The target is molybdenum cofactor biosynthesis protein B. Its site centres on an exposed strand, flanked by two helices and a charged loop, and the binder is an 85-residue minibinder.

Target sequence: MIKVGILTVSDKGARREREDQSGKVINEIVKKIKGETKYYRIIPDEKDIIQDELIKAVDELHLDLILTTGGTGLGERDVTPEATLSVIEKEVPGISEIIRSESFKKTSRAILSRAVAGVRKKCLIINLPGSPKGVRESLEIILDTIPHGIEILKGKATECAGQEKGN

Starting binder sequence: MTPEELLEKAKELAKEFFTPEDLTDIEAWIEPSSEEHPDEYILTIAFFGKDAYSNYRKRQEFADILEELVKDYPQFILVFEMVED

Predicted starting complex, target first:
Amino acid sequence: MIKVGILTVSDKGARREREDQSGKVINEIVKKIKGETKYYRIIPDEKDIIQDELIKAVDELHLDLILTTGGTGLGERDVTPEATLSVIEKEVPGISEIIRSESFKKTSRAILSRAVAGVRKKCLIINLPGSPKGVRESLEIILDTIPHGIEILKGKATECAGQEKGN
Amino acid sequence: MTPEELLEKAKELAKEFFTPEDLTDIEAWIEPSSEEHPDEYILTIAFFGKDAYSNYRKRQEFADILEELVKDYPQFILVFEMVED
């Protein structure tokens, strides 16, 4: 079982008429890799709040995987990558690179994403696009690799190229 | 515990925990997480304040109380939202 945190970064109001479609898509998809959502927050585009939430999720709650959605573009308030970089210990650039590369095949706008991925302690943190469609497409690209990465972080497996299915 | 019972308990606890000076408003609702998972429920609690940092620590304390309340009920996912007025 993979302990999952979801952070939706959005300045929008969540009054009953507006549901977090992107966070719900994350919750749905992580079940395919035996993920269970243990932490779920909708927070404004504020760097300090994003940092505090990431640190709590990793250092206090000991989550295995944190998936953020929103705040990865070029807007003045888009600060999720900077907040993420400030708390990770190792960058995992291949994750963000493959997401952008595969997404570029569908839209040239993919190169404008500033999303990052990295590790803090034993937790994998991945920035995802803000839209539900972008979330689904991005996760589908990397989903099969996430469990093995987490097993390595927990010390349960060695890194093995080409053994993504575990048989 | 039913989804309706959790919602009412959360509203009761919020009324006891927060004062009018703590929050501009608070809203709560519960719904199934998706059609594919009709036995899983998301309880959303939205905190309305003047800025992102208004009573942040007190809101976190409340969230921790509710997470403890549901720790043995894996069918419930709590979502806490910070909304700036």

At the start, the binder's third strand pairs with the target backbone at Y40 and I42. Its second helix faces the target helix bearing D48, I49 and E53, and its first strand meets the target loop around R15. All structures and outcomes here are computed predictions, and none has been confirmed by experiment. Each trial makes substitutions in the incumbent, the best binder so far.

## Trial 1: positions 55 and 60

N55->T + Q60->H is predicted to improve binding. Both sit in the second helix, where position 55 makes no lasting contact before or after. Q60 hydrogen-bonds to target E53, and histidine keeps that bond while laying its ring against target Y39, R41 and K56. Binder Y56 settles against target D52 and E53, although salt bridges to target R41 and K56 disappear. The ring's broader packing is a plausible cause, but it is not tested alone. Both substitutions carry forward.

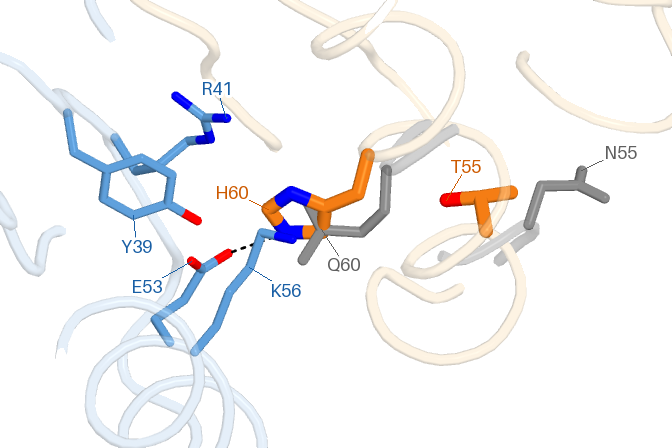
Q60->H + N55->T is shown with target Y39, R41, E53 and K56, with old side chains gray, new ones orange and target residues blue. The close-ups each come from a single predicted structure, whose polar contacts are dashed; the text counts only contacts that most of the models share.

## Trial 2: positions 37, 53 and 63

H37->Y + Y53->K + A63->M ranks worse than the incumbent. Loop position 37 rests on target K31 with either ring. In the second helix, K53 trades tyrosine's hydrogen bond to target D52 for a salt bridge with target D48. M63 reaches target R41 as binder H60 loses it, so the two may compete, but no single substitution can be blamed.

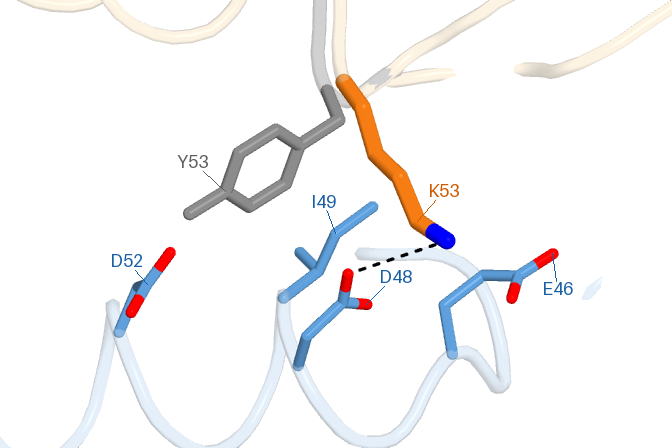
Y53->K is shown with target E46, D48, I49 and D52.

## Trial 3: positions 53 and 78

Y53->K + L78->I is predicted to impair binding. K53 again pairs with target D48, while third-strand position 78 only grazes the target with either side chain. Binder Y56 loses its hydrogen bond to the target D52 backbone, and binder H60 leaves target R41. These losses may outweigh the new salt bridge, and the incumbent stays.

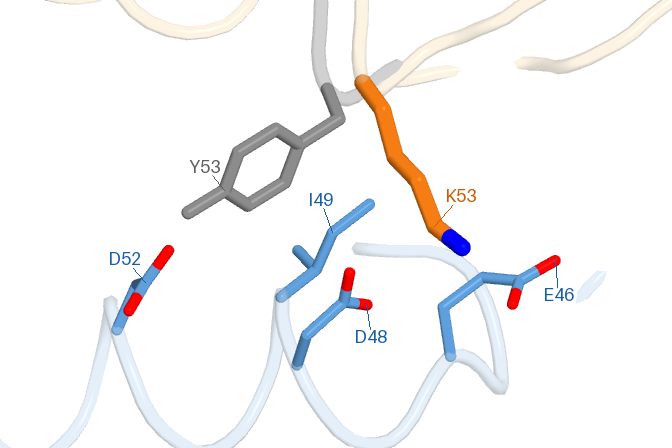
Y53->K appears beside target E46, D48, I49 and D52.

## Trial 4: positions 48, 79 and 81

With F48->Y + V79->M + E81->F, the design ranks far worse. In the third strand, M79 covers target Y40 and I42 as valine does. E81 lies against target G13, A14 and I42 and hydrogen-bonds to the A14 backbone, whereas phenylalanine, with no polar group, keeps only the I42 contact. Second-strand Y48 also gives up packing against target R15. A looser hold on the target loop may explain the result.

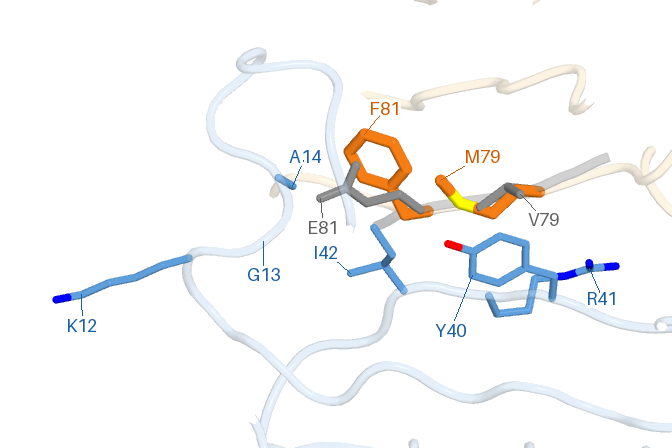
E81->F + V79->M is shown with target K12, G13, A14, Y40, R41 and I42.

## Trial 5: positions 27, 52 and 78

E27->T + A52->S + L78->F is predicted to impair binding sharply. Short, neutral threonine cannot replace the first-strand salt bridge from E27 to target R15. Polar serine loosens alanine's contact with the nonpolar target P44 and I49, and F78 merely brushes target Y40 and R41. Either loss could matter, though the trial does not separate the three changes.

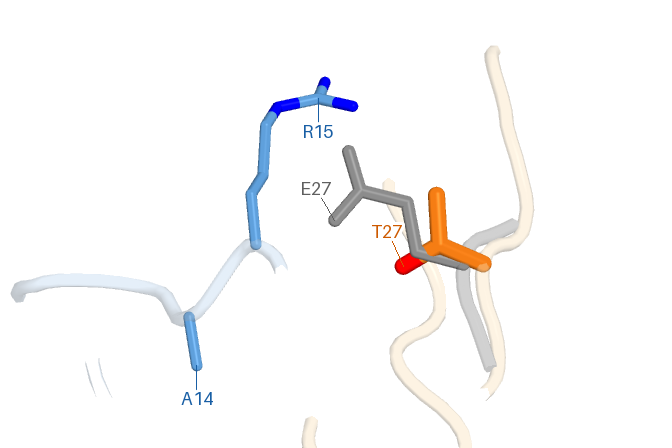
E27->T is shown with target A14 and R15.

## Trial 6: positions 60 and 80

H60->M + F80->Y ranks far worse. Y80 preserves the strand pairing and the packing against target R41. M60 still touches target K56, but loses target Y39 and R41 and the hydrogen bond to target E53. This suggests that a compact polar ring suits position 60, although a cost from the new hydroxyl at 80 cannot be excluded.

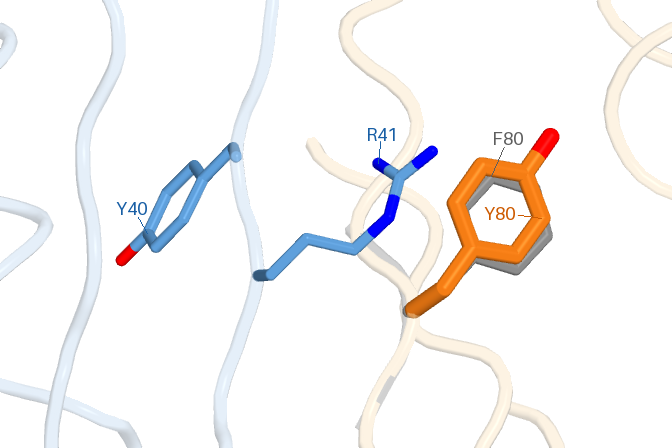
F80->Y is shown with target Y40 and R41.

## Trial 7: positions 29 and 48

The pair W29->S + F48->L is predicted to impair binding. First-strand W29 spreads over target A14, R15 and R16, and F48 leans on target R15. Neither smaller replacement holds a contact, and binder E27 loses its salt bridge too. Aromatic faces pack well against arginine, so removing both probably weakens this edge of the modelled interface.

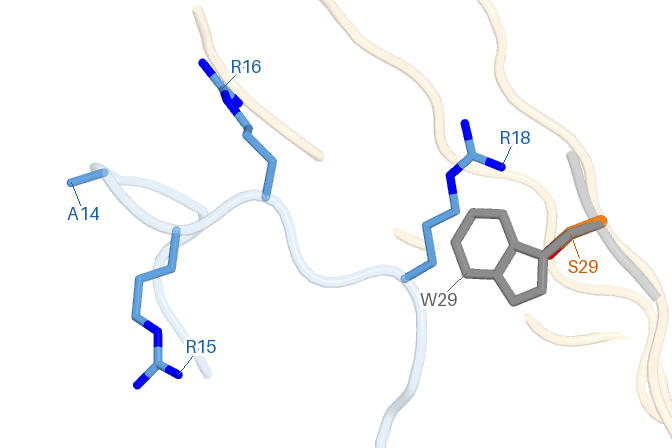
W29->S is shown with target A14, R15, R16 and R18.

## Trial 8: positions 48, 56 and 60

F48->Y + Y56->D + H60->Y ranks far worse. The binder cannot be placed reliably on the target, so there are no new contacts to read. In the incumbent, F48 touches target R15, while Y56 and H60 hydrogen-bond to target D52 and E53, respectively. Aspartate might be repelled by those acids, and tyrosine might crowd position 60, but both ideas are conjecture.

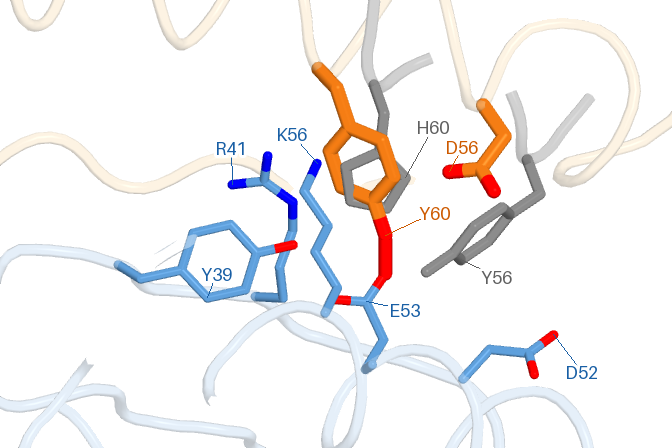
H60->Y + Y56->D is shown with target Y39, R41, D52, E53 and K56.

## Trial 9: position 78

On its own, L78->I is predicted to impair binding greatly. Both side chains only skim the target, so direct contacts do not explain it. Elsewhere, binder W29 loses target A14 and R16, and binder Y56 switches hydrogen-bond partners. Branching nearer the backbone may alter how the binder sits. This substitution may also account for the setback in trial 3.

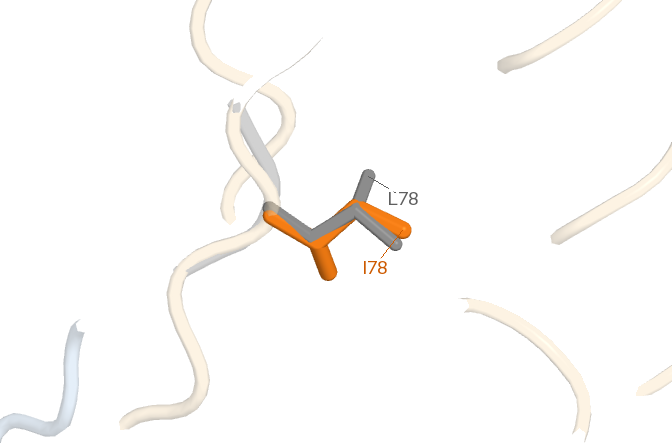
L78->I is shown with no target residue near enough to draw.

## Trial 10: positions 52, 79 and 82

A52->I + V79->A + M82->D ranks better and becomes the incumbent. I52 gives up alanine's packing against target P44 and I49, and A79 keeps target Y40 but loses target I42. D82 retains the backbone hydrogen bond to target I42 and adds contact with target I43, despite lying near the like-charged target E53.

These local changes do not readily explain the gain. Binder W29 now reaches target R18 and binder I42 meets target Y40, so the sheet may have settled into a more favorable position.

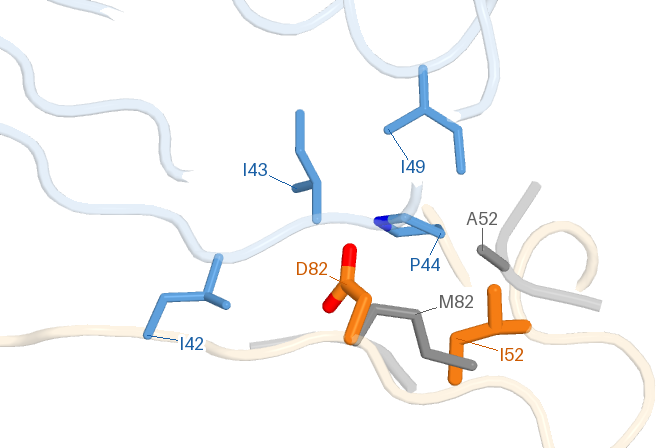
M82->D + A52->I is shown with target I42, I43, P44 and I49.

## Trial 11: position 53

Y53->K, now alone, is predicted to improve binding. In this incumbent, tyrosine packs only against target I49. Lysine runs along target D48 and I49 and forms a salt bridge with the former, so its long, positively tipped chain appears to suit this mixed surface. The substitution is kept. Its companions in trials 2 and 3 may have masked a benefit, or the benefit may depend on the changes from trial 10.

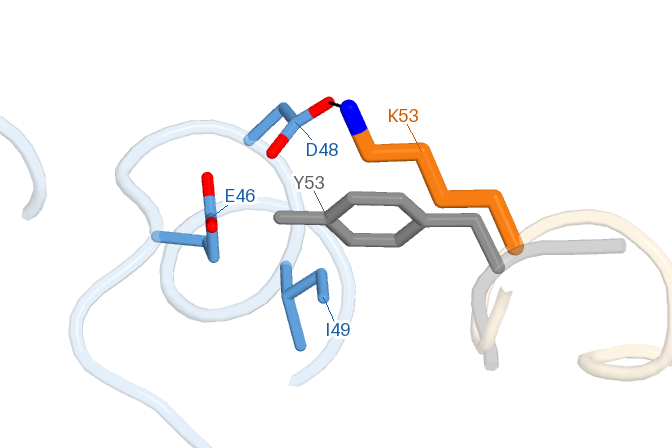
Y53->K is shown with target E46, D48 and I49.

## Trial 12: position 33

S33->Y ranks far worse. The loop serine hardly reaches target K24 and N27, whereas tyrosine packs against and hydrogen-bonds to both, as well as target E28. However, binder E40 loses its hydrogen bond to target N27, and binder I42 and I77 come away from target Y40 and T37. The bulky ring seems to win its contacts by displacing more useful ones.

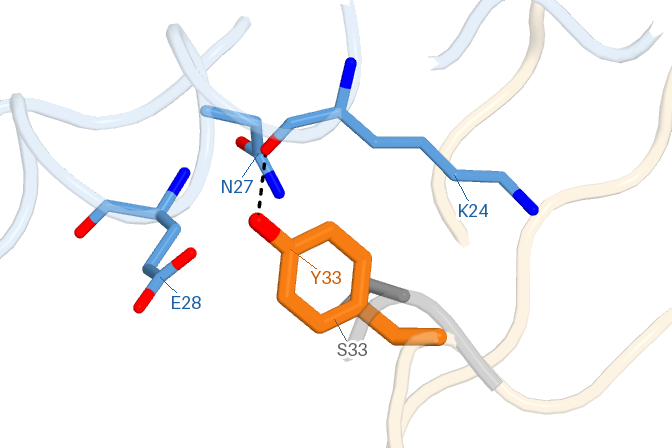
S33->Y is shown with target K24, N27 and E28.

## Trial 13: positions 52 and 79

Together, I52->V + A79->L is predicted to impair binding. V52 firms up a faint contact with target I49, and L79 extends from target Y40 to R41 and I42. The added contacts do not account for the decline. A small residue at 79 may let the strands sit more comfortably, which fits trials 4 and 10, but that position never changes alone.

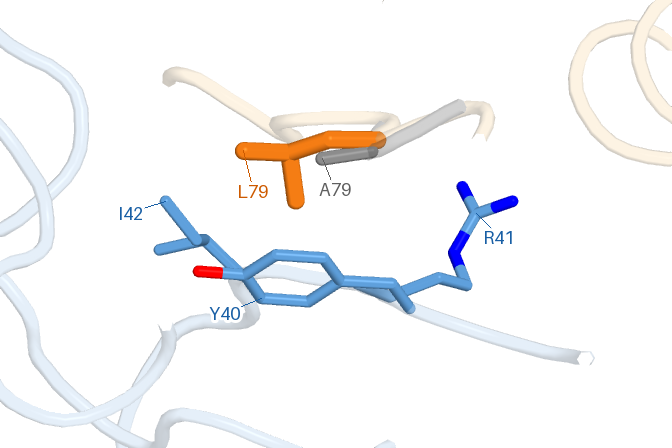
A79->L is shown with target Y40, R41 and I42.

## Trial 14: position 37

H37->F leaves the ranking essentially unchanged. Either ring rests against target K31, which suggests that histidine's polar atoms add little in this loop. The incumbent keeps H37.

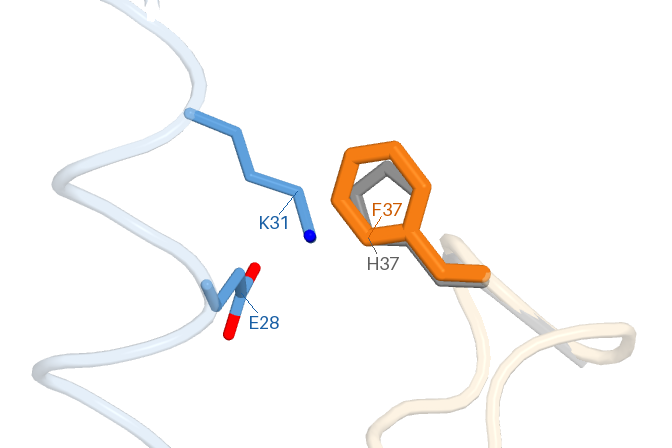
H37->F is shown with target E28 and K31.

## Trial 15: positions 36 and 82

E36->K + D82->N ranks worse. Loop residue K36 turns a like-charge encounter with target E28 into a salt bridge. N82 removes the negative charge near target E53 and keeps the strand pairing. Both changes look sensible, yet binder H60 loses a hydrogen bond to target Y39. That loss may contribute, but the contacts give no clear explanation.

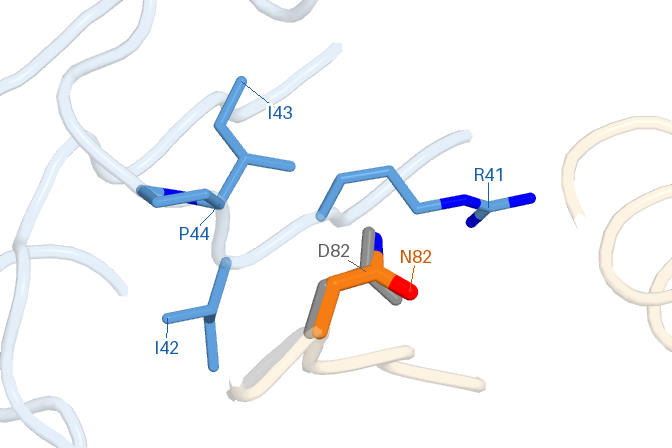
D82->N is shown with target R41, I42, I43 and P44.

## What the target wants

The best design comes from trial 11 and ranks far better than the start, with a confidently predicted interface. It carries A52->I + Y53->K + N55->T + Q60->H + V79->A + M82->D.

Final binder sequence: MTPEELLEKAKELAKEFFTPEDLTDIEAWIEPSSEEHPDEYILTIAFFGKDIKSTYRKRHEFADILEELVKDYPQFILAFEDVED

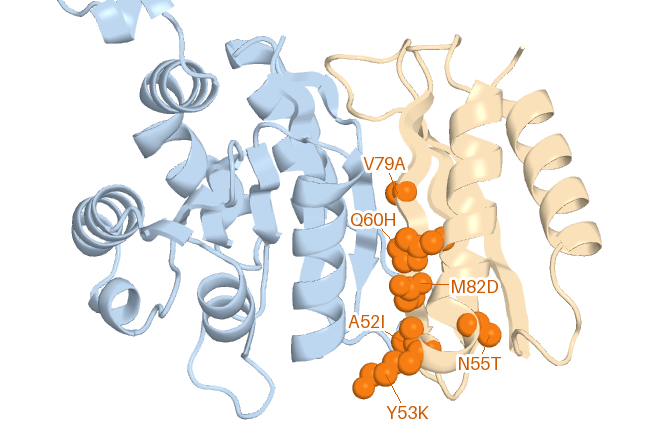
The final complex is shown with the target pale blue, the binder pale orange and side chains that differ from the start as orange spheres.

The predictions favor a binder whose backbone at 80 and 82 pairs with target Y40 and I42, with F80 against target R41. Around that core they favor leucine over isoleucine at 78 and, less certainly, alanine at 79 and aspartate at 82. In the second helix they favor lysine at 53 for target D48 and I49, and probably tyrosine at 56 for target D52 and histidine at 60 for target Y39, E53 and K56.

At the rim, binder glutamates 27, 31 and 40 pair with target R16, K24 and K31, and position 37 accepts histidine or phenylalanine. The predictions disfavor a bulky tyrosine at 33, as well as combinations that strip the aromatics from 29 and 48 or the glutamate from 27 or 81. Extra contacts and tidier charge pairing do not reliably improve predicted binding, especially when established contacts are lost in exchange.